# Fitting a nanobody to an acidic face of a DUF3013 protein

The site on this bacterial DUF3013 family protein posed a problem of mixed chemistry. Glutamates and aspartates, which need water or polar partners, lay among hydrophobic side chains that favor burial. A binder had to accommodate both.

Target: MKKATMLTYLEEQLEKHLGDYEVGLDWDRKNHTIEVIVRLYAENNEQVAIDDVDGTLSEEEFIEFEDGLLFYNPQKSVVDDEEYLVTIPYEGKKGLRKAVLDGFIHYLKVVLDEGQSDLLDFLSDETAEVFELHWEPADFEAMIKKVAETEKEQWIAYPSY

Starting nanobody: QVQLQESGGGLVQAGGSLRLSCAASGRTRQLFIIGWFRQAPGKEREFVTAINLRDGSTNYADSVKGRFTISRDNAKNTAYLQMNSLKPEDTAVYYCAGLPLSGVYAESRFQYWGQGTQVTVSS

Backbone model:
Amino acid sequence: MKKATMLTYLEEQLEKHLGDYEVGLDWDRKNHTIEVIVRLYAENNEQVAIDDVDGTLSEEEFIEFEDGLLFYNPQKSVVDDEEYLVTIPYEGKKGLRKAVLDGFIHYLKVVLDEGQSDLLDFLSDETAEVFELHWEPADFEAMIKKVAETEKEQWIAYPSY
Amino acid sequence: QVQLQESGGGLVQAGGSLRLSCAASGRTRQLFIIGWFRQAPGKEREFVTAINLRDGSTNYADSVKGRFTISRDNAKNTAYLQMNSLKPEDTAVYYCAGLPLSGVYAESRFQYWGQGTQVTVSS
């Protein structure tokens, strides 16, 4: 039986629990990061045309939004926190506790379900100026603690080549 | 949060050329669309052009078609507006703007805005 890594475990759990969403993984071996990339879609039912724009306006059927969540090595990675919805440190080759990854997966589903609803609300409200996903650190921590109460302590290692 | 900074504005004679730059920083993964708008004194801000950063498709206002070209340098997180055959009616403050959503080009939906750069075309 092959041991799971943060990469293979996240891939499996994202497909299992978040399969209704487009979610991808990007492993940057040189910077020692794993990024979770999420996309949200909504139907493009109606669009306010920009004045003086000719018939080359977008013909896309769907509106698309994308964001990223990053796992990083505090000792090795170069990270600009401003580029991500959240950045989560892992502990070198040891990786992360399984409870942290499970809490991440379950809380990410909450975030995306709320975000999908918010995107639809945003598009239906012509006065809305900003759409964004919402990540609450306290809610994330609470999910980790909840999962940890029913799991044996276990570590999922960072992948090696 | 995305920050946008324009540069390259100035004074030019009619028929001349200028190249504007829009440098993006911060949460640039969210940028799907970069657009240019302009506002002449006493007039409403108007759309000039936009580029979809994912597929490279572009959109141009009729008044600039054939004269202006939008492009992008992915490595520098920068979009460019090449303005050729400039006319006095092109005189305006030019704003770079960003959208975190594809498929929507309405001015009211652009979430990120630069401070603007002045372009003046003398006759």

All structures and binding effects here were computed, and however plausible, they remain predictions. Numbering is sequential along each chain rather than by an antibody scheme. Each variant was built from the best design so far, called the reference, and substitutions always refer to the nanobody.

## 1. Arg54Leu

The Arg54Leu variant was predicted to be the weaker binder. In CDR2, Arg54 had formed a salt bridge with target Glu66, despite lying near the like charge of target Arg39. Leucine cannot pair with a carboxylate, which may explain why the variant could not be placed reliably. The starting design remained the reference.

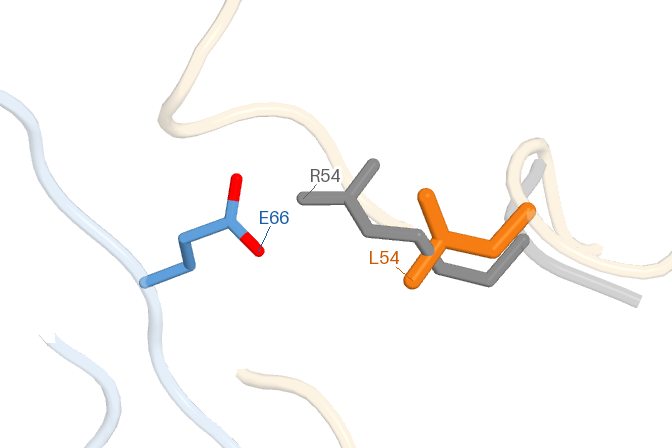
Arg54Leu near target Glu66, overlaid on the earlier pose, with the old side chain gray, the new one orange and target residues blue. The close-ups each come from a single predicted structure, whose polar contacts are dashed; only those that persist from model to model count as bonds in the text.

## 2. Ser57Ala and Tyr105Met

With Ser57Ala and Tyr105Met, computed binding strength seemed higher than for the reference. Ser57 in CDR2 had lacked a steady contact, whereas alanine rested against target Thr56 and Leu57. In CDR3, Tyr105 had only grazed target Ile50, while methionine lay against both Ile50 and Leu57. Better nonpolar coverage of this loop probably helped, and both substitutions were kept.

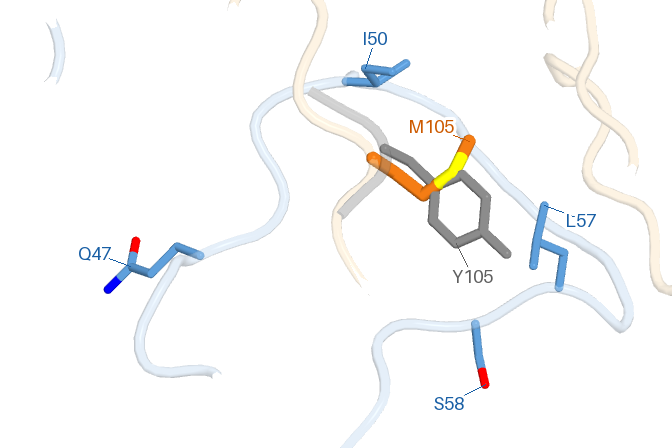
Tyr105Met with target Gln47, Ile50, Leu57 and Ser58.

## 3. Arg27His, Pro100Val and Val104Thr

Versus the reference, Arg27His with Pro100Val and Val104Thr bound far better in the prediction. In CDR1, His27 traded arginine's salt bridge with target Asp67 for a hydrogen bond, and added hydrogen bonds to the backbone of target Glu82 and Leu85. Binder Arg29 also gained a backbone bond to target Glu83. In CDR3, Val100 and Thr104 kept their predecessors' contacts with target Phe65 and Ile63, respectively.

Closer seating of CDR1 was a plausible cause, though no substitution was tested alone. All three were carried forward.

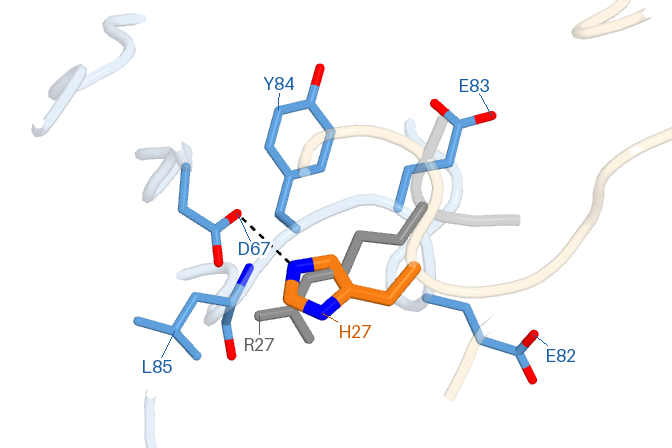
Arg27His with target Asp67, Glu82, Glu83, Tyr84 and Leu85.

## 4. Phe32Leu, Leu101His and Gln111Lys

The variant carrying Phe32Leu, Leu101His and Gln111Lys was modelled as the weaker binder. Phe32 in CDR1 had covered target Glu64, Phe65 and Glu66, but leucine found no lasting contact. Leu101 in CDR3 had nestled among target Ile63, Phe65, Leu119 and Phe122, of which the more polar histidine retained only Ile63 and Phe122. Lys111 moved its hydrogen bond from the backbone of target Phe131 to that of Ala128. Lost hydrophobic packing likely mattered, and the reference stood.

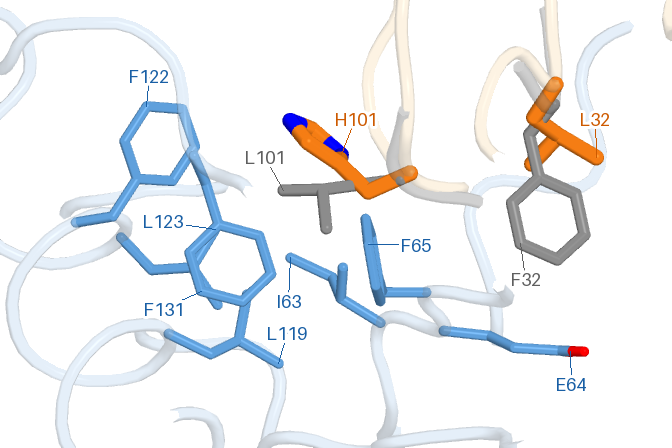
Leu101His and Phe32Leu with target Ile63, Glu64, Phe65, Leu119 and Phe122.

## 5. Gly26Ser

Predicted binding strength for Gly26Ser was far lower than for the reference. Gly26 in CDR1 had merely brushed target Glu82 and Glu83, yet serine left the model without a dependable pose. Such light contacts did not explain the loss. Glycine may have allowed a backbone shape or close approach that a side chain hinders, and it was retained.

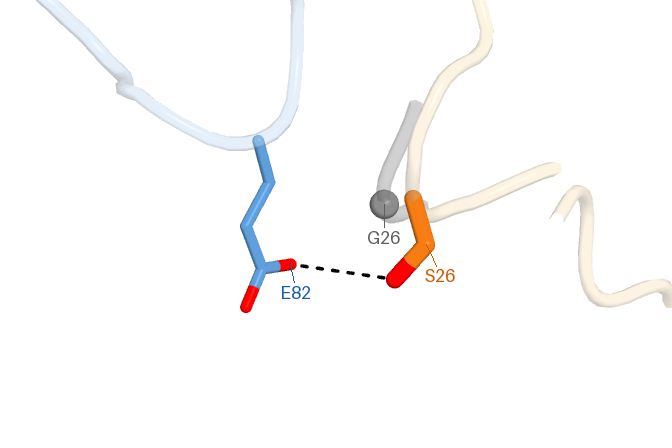
Gly26Ser beside target Glu82.

## 6. Thr58Ile

Versus the reference, Thr58Ile was predicted to bind better. Thr58 in CDR2 had shared a backbone hydrogen bond with target Leu57, whereas isoleucine made no steady contact. Binder Ile33 and Asn59 also left that leucine, while binder Gln1 and Tyr112 gained hydrogen bonds to target Glu132. The local contacts did not account for the gain, so the effect may have been indirect. This variant became the reference.

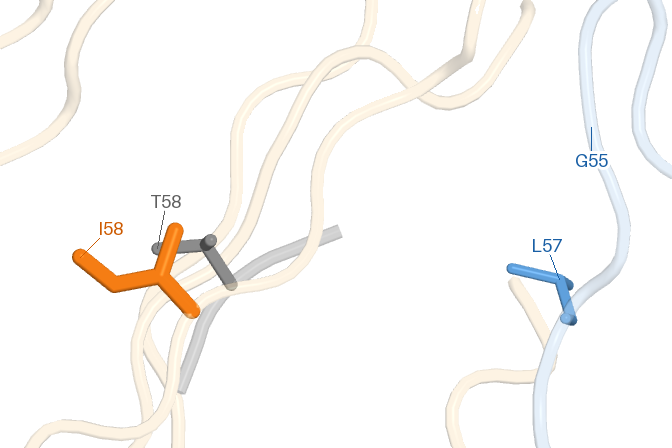
Thr58Ile near target Gly55 and Leu57.

## 7. Val100Met and Arg109Val

The variant with Val100Met and Arg109Val was by far the weaker binder in the calculation, and its placement was uncertain. Val100 had rested on target Phe65. Arg109, also in CDR3, had formed a salt bridge with target Glu46, lain against target Phe122 and Leu123, and hydrogen-bonded to their backbone. Valine cannot supply those polar bonds, and methionine may have crowded position 100. Neither was kept.

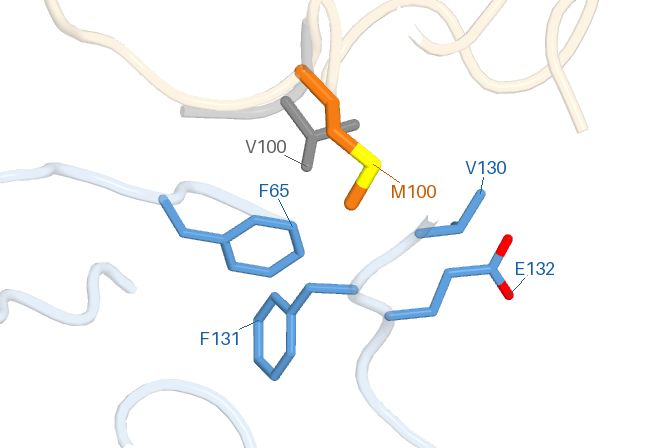
Val100Met with target Phe65, Val130, Phe131 and Glu132.

## 8. Gly26Gln and Gly103Lys

With Gly26Gln and Gly103Lys, modelled binding strength fell far below the reference. No trustworthy pose emerged. The backbone of Gly103 in CDR3 had bonded to target Asn44 and Glu60, an approach that lysine might obstruct. However, replacing Gly26 alone had already been costly, so lysine's share was unclear. Both glycines stayed.

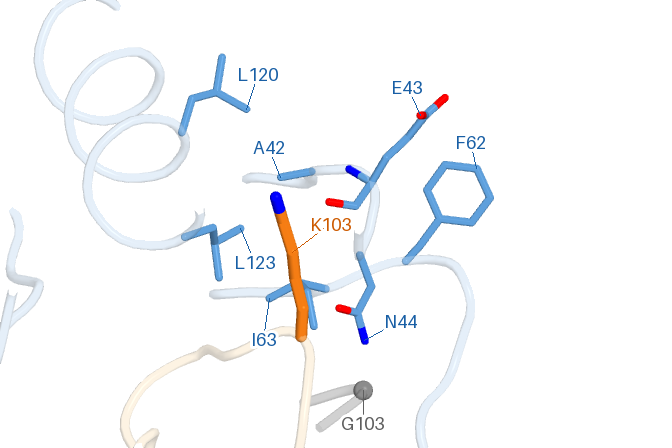
Gly103Lys overlaid on the earlier pose, near target Ala42, Glu43, Asn44, Phe62 and Ile63.

## 9. Phe32Gln, Leu101Lys and Gly103His

Versus the reference, Phe32Gln with Leu101Lys and Gly103His was expected to bind far worse. The model settled on no reliable complex. Glutamine removed the ring covering target Glu64 to Glu66, lysine brought charge to the hydrophobic cluster around target Phe65, and histidine added bulk near target Asn44. Any of these could have been responsible, and none was adopted.

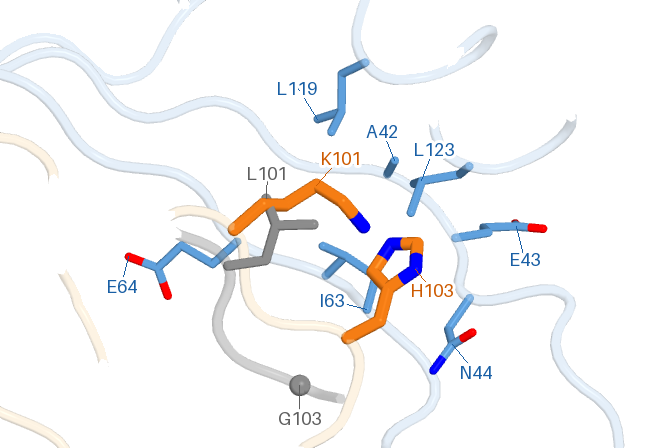
Leu101Lys and Gly103His overlaid on the earlier pose, near target Asn44, Ile63, Leu119 and Leu123.

## 10. Gln30Tyr, Leu101Met and Arg109Lys

The Gln30Tyr, Leu101Met and Arg109Lys variant was predicted to be much the weaker binder. Position 30 in CDR1 left target Phe65 to lie along Glu66 to Gly68 and hydrogen-bond to target Glu35. Met101 kept leucine's partners and added target Phe131, while Lys109 lost the salt bridge to target Glu46. The pose shifted, and binder His27 lost its hold on target Leu85. The new contacts apparently could not compensate, so the reference was unchanged.

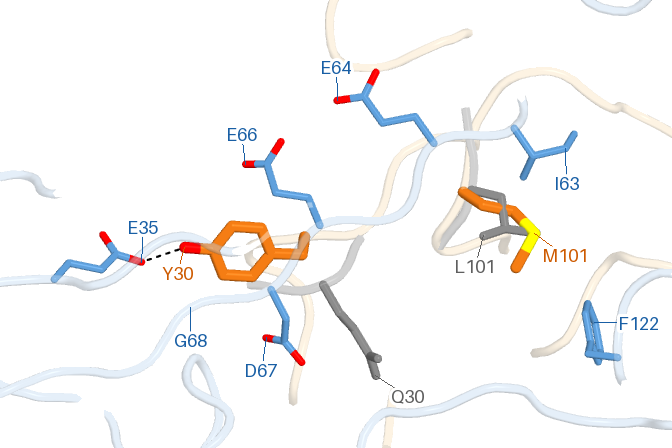
Leu101Met and Gln30Tyr with target Glu35, Ile63, Glu66, Asp67 and Phe122.

## 11. His27Arg, Arg109Lys and Gln111Met

With His27Arg, Arg109Lys and Gln111Met, computed binding strength was far lower. Arg27 regained the salt bridge with target Asp67 but gave up the bonds to the backbone of target Glu82 and Leu85. Lys109 again missed target Glu46, and Met111 exchanged a hydrogen bond to target Phe131 for packing against target Phe122. Each substitution cost a polar contact, so the blame could not be apportioned. The variant was discarded.

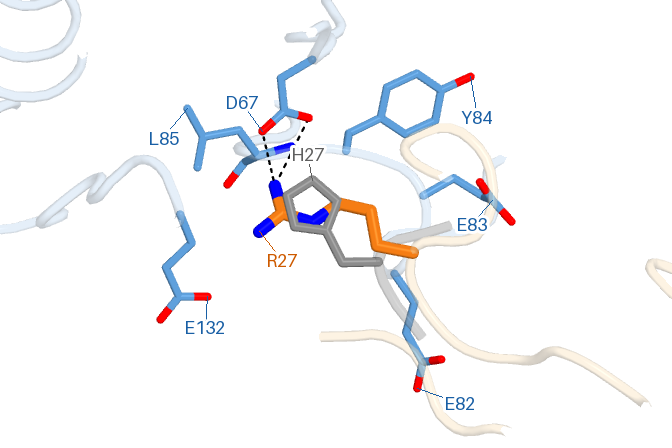
His27Arg with target Asp67, Glu82, Glu83, Tyr84, Leu85 and Glu132.

## 12. Met105Tyr and Gln111Met

Versus the reference, Met105Tyr with Gln111Met bound far worse in the model. Tyr105 preserved the contacts with target Leu57 and Glu59 and added target Ile50. Met111 again reached target Phe122 but lost the hydrogen bond to the backbone of target Phe131. Binder Gln1 and His27 each lost a hydrogen bond too. Extra packing seemed a poor trade for these bonds, and the reference was retained.

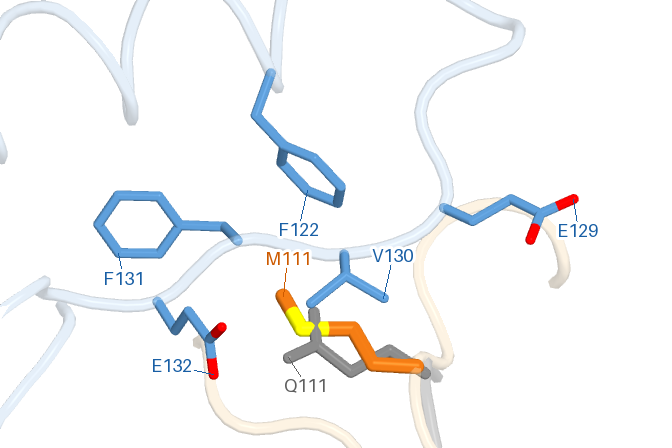
Gln111Met with target Phe122, Glu129, Val130, Phe131 and Glu132.

## 13. Arg29Tyr, Leu101Tyr and Arg109Gln

The variant combining Arg29Tyr, Leu101Tyr and Arg109Gln was computed to be a far weaker binder, with no convincing pose. Arg29 in CDR1 had formed salt bridges with target Glu35 and Glu66, and Arg109 with target Glu46. Neutral replacements could not reproduce these, and tyrosine may have been too large for leucine's niche beside target Phe65. All three were dropped.

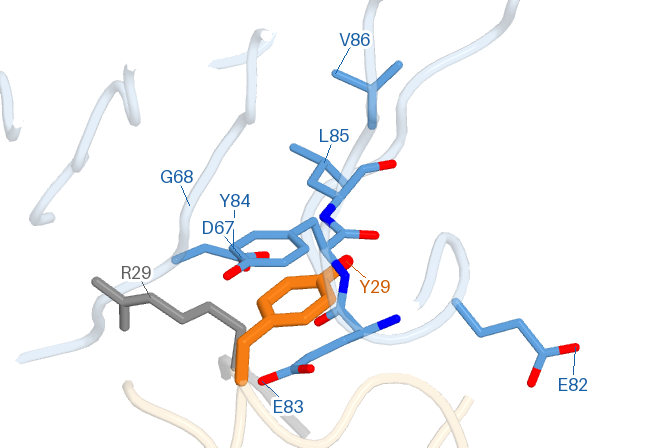
Arg29Tyr overlaid on the earlier pose, near target Asp67, Glu82, Glu83, Tyr84 and Leu85.

## 14. Gly26Ser and Tyr112Arg

Predicted binding strength with Gly26Ser and Tyr112Arg was far below the reference. The binder's position was unresolved. Tyr112 in CDR3 had hydrogen-bonded to target Glu132, which arginine could in principle also engage. Since Gly26Ser alone had caused a similar loss, the result said little about arginine. Neither substitution was kept.

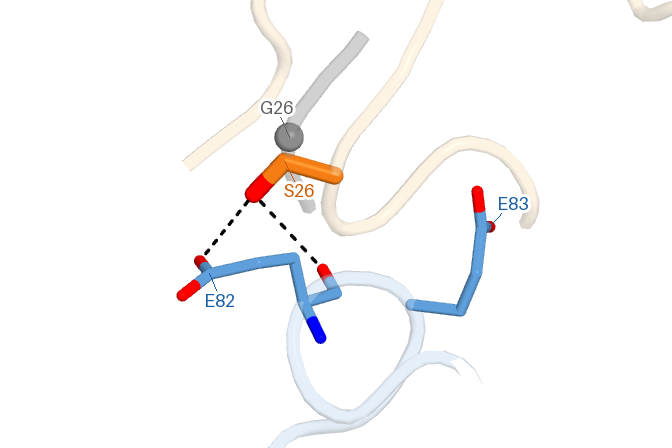
Gly26Ser beside target Glu82 and Glu83.

## 15. Val100Leu

Versus the reference, Val100Leu was predicted to bind far worse. Valine had sat against target Phe65, but one added carbon left no credible pose. Proline had also fitted here, whereas the methionine variant had fared poorly, suggesting room only for a compact residue. Valine stayed.

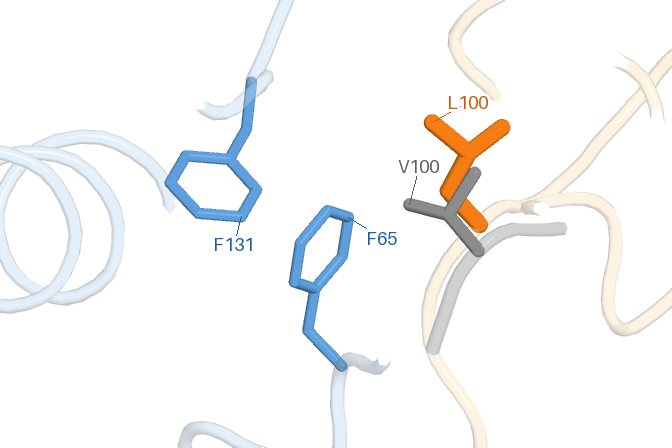
Val100Leu with target Phe65 and Phe131.

## 16. Gln111Arg

The Gln111Arg variant was modelled as much the weaker binder and could not be positioned with confidence. Gln111 had lain against target Val130 and Phe131 and hydrogen-bonded to the latter's backbone. Despite the acidic surroundings, the longer, charged arginine probably could not reproduce that fit. Glutamine was retained.

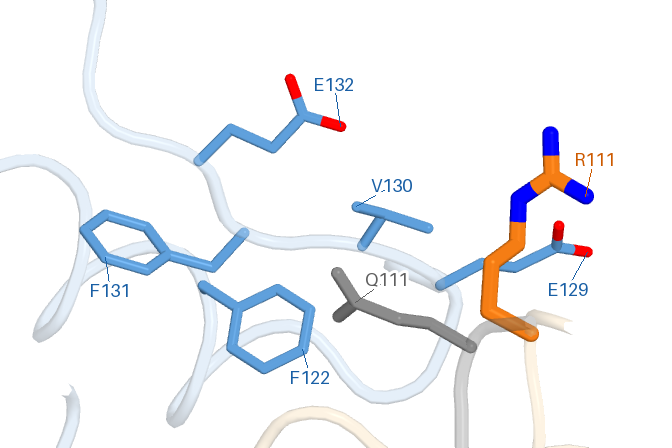
Gln111Arg with target Phe122, Glu129, Val130, Phe131 and Glu132.

## What the predictions favored

The best design was variant 6, carrying Arg27His, Ser57Ala, Thr58Ile, Pro100Val, Val104Thr and Tyr105Met. It had a confidently modelled interface and was predicted to bind far better than the start.

Final nanobody: QVQLQESGGGLVQAGGSLRLSCAASGHTRQLFIIGWFRQAPGKEREFVTAINLRDGAINYADSVKGRFTISRDNAKNTAYLQMNSLKPEDTAVYYCAGLVLSGTMAESRFQYWGQGTQVTVSS

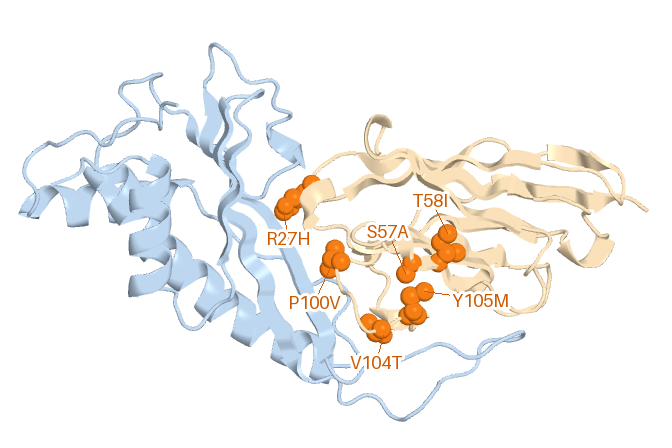
The final complex, with the target pale blue, the binder pale orange and side chains that differ from the start as orange spheres.

The predictions favored a binder that covered target Phe65 and its neighbors with closely fitted hydrophobic residues: aromatic Phe32, compact Val100 and aliphatic Leu101. Around this core, binder Arg29 and Arg54 paired with target Glu66, and Arg109 with target Glu46. Binder His27 and Gln111 hydrogen-bonded to exposed target backbone, while Met105 covered target Leu57. Many of these preferences rested on combined substitutions.

Single substitutions gave the clearest guidance. They favored isoleucine over threonine at binder position 58, and argued against adding a side chain at Gly26, lengthening Val100, making Arg54 hydrophobic or putting arginine at 111. Grouped substitutions also cautioned against replacing Gly103 or Arg109, or making position 101 polar. Even on this acidic face, positive charge appeared useful only where it fitted a specific partner.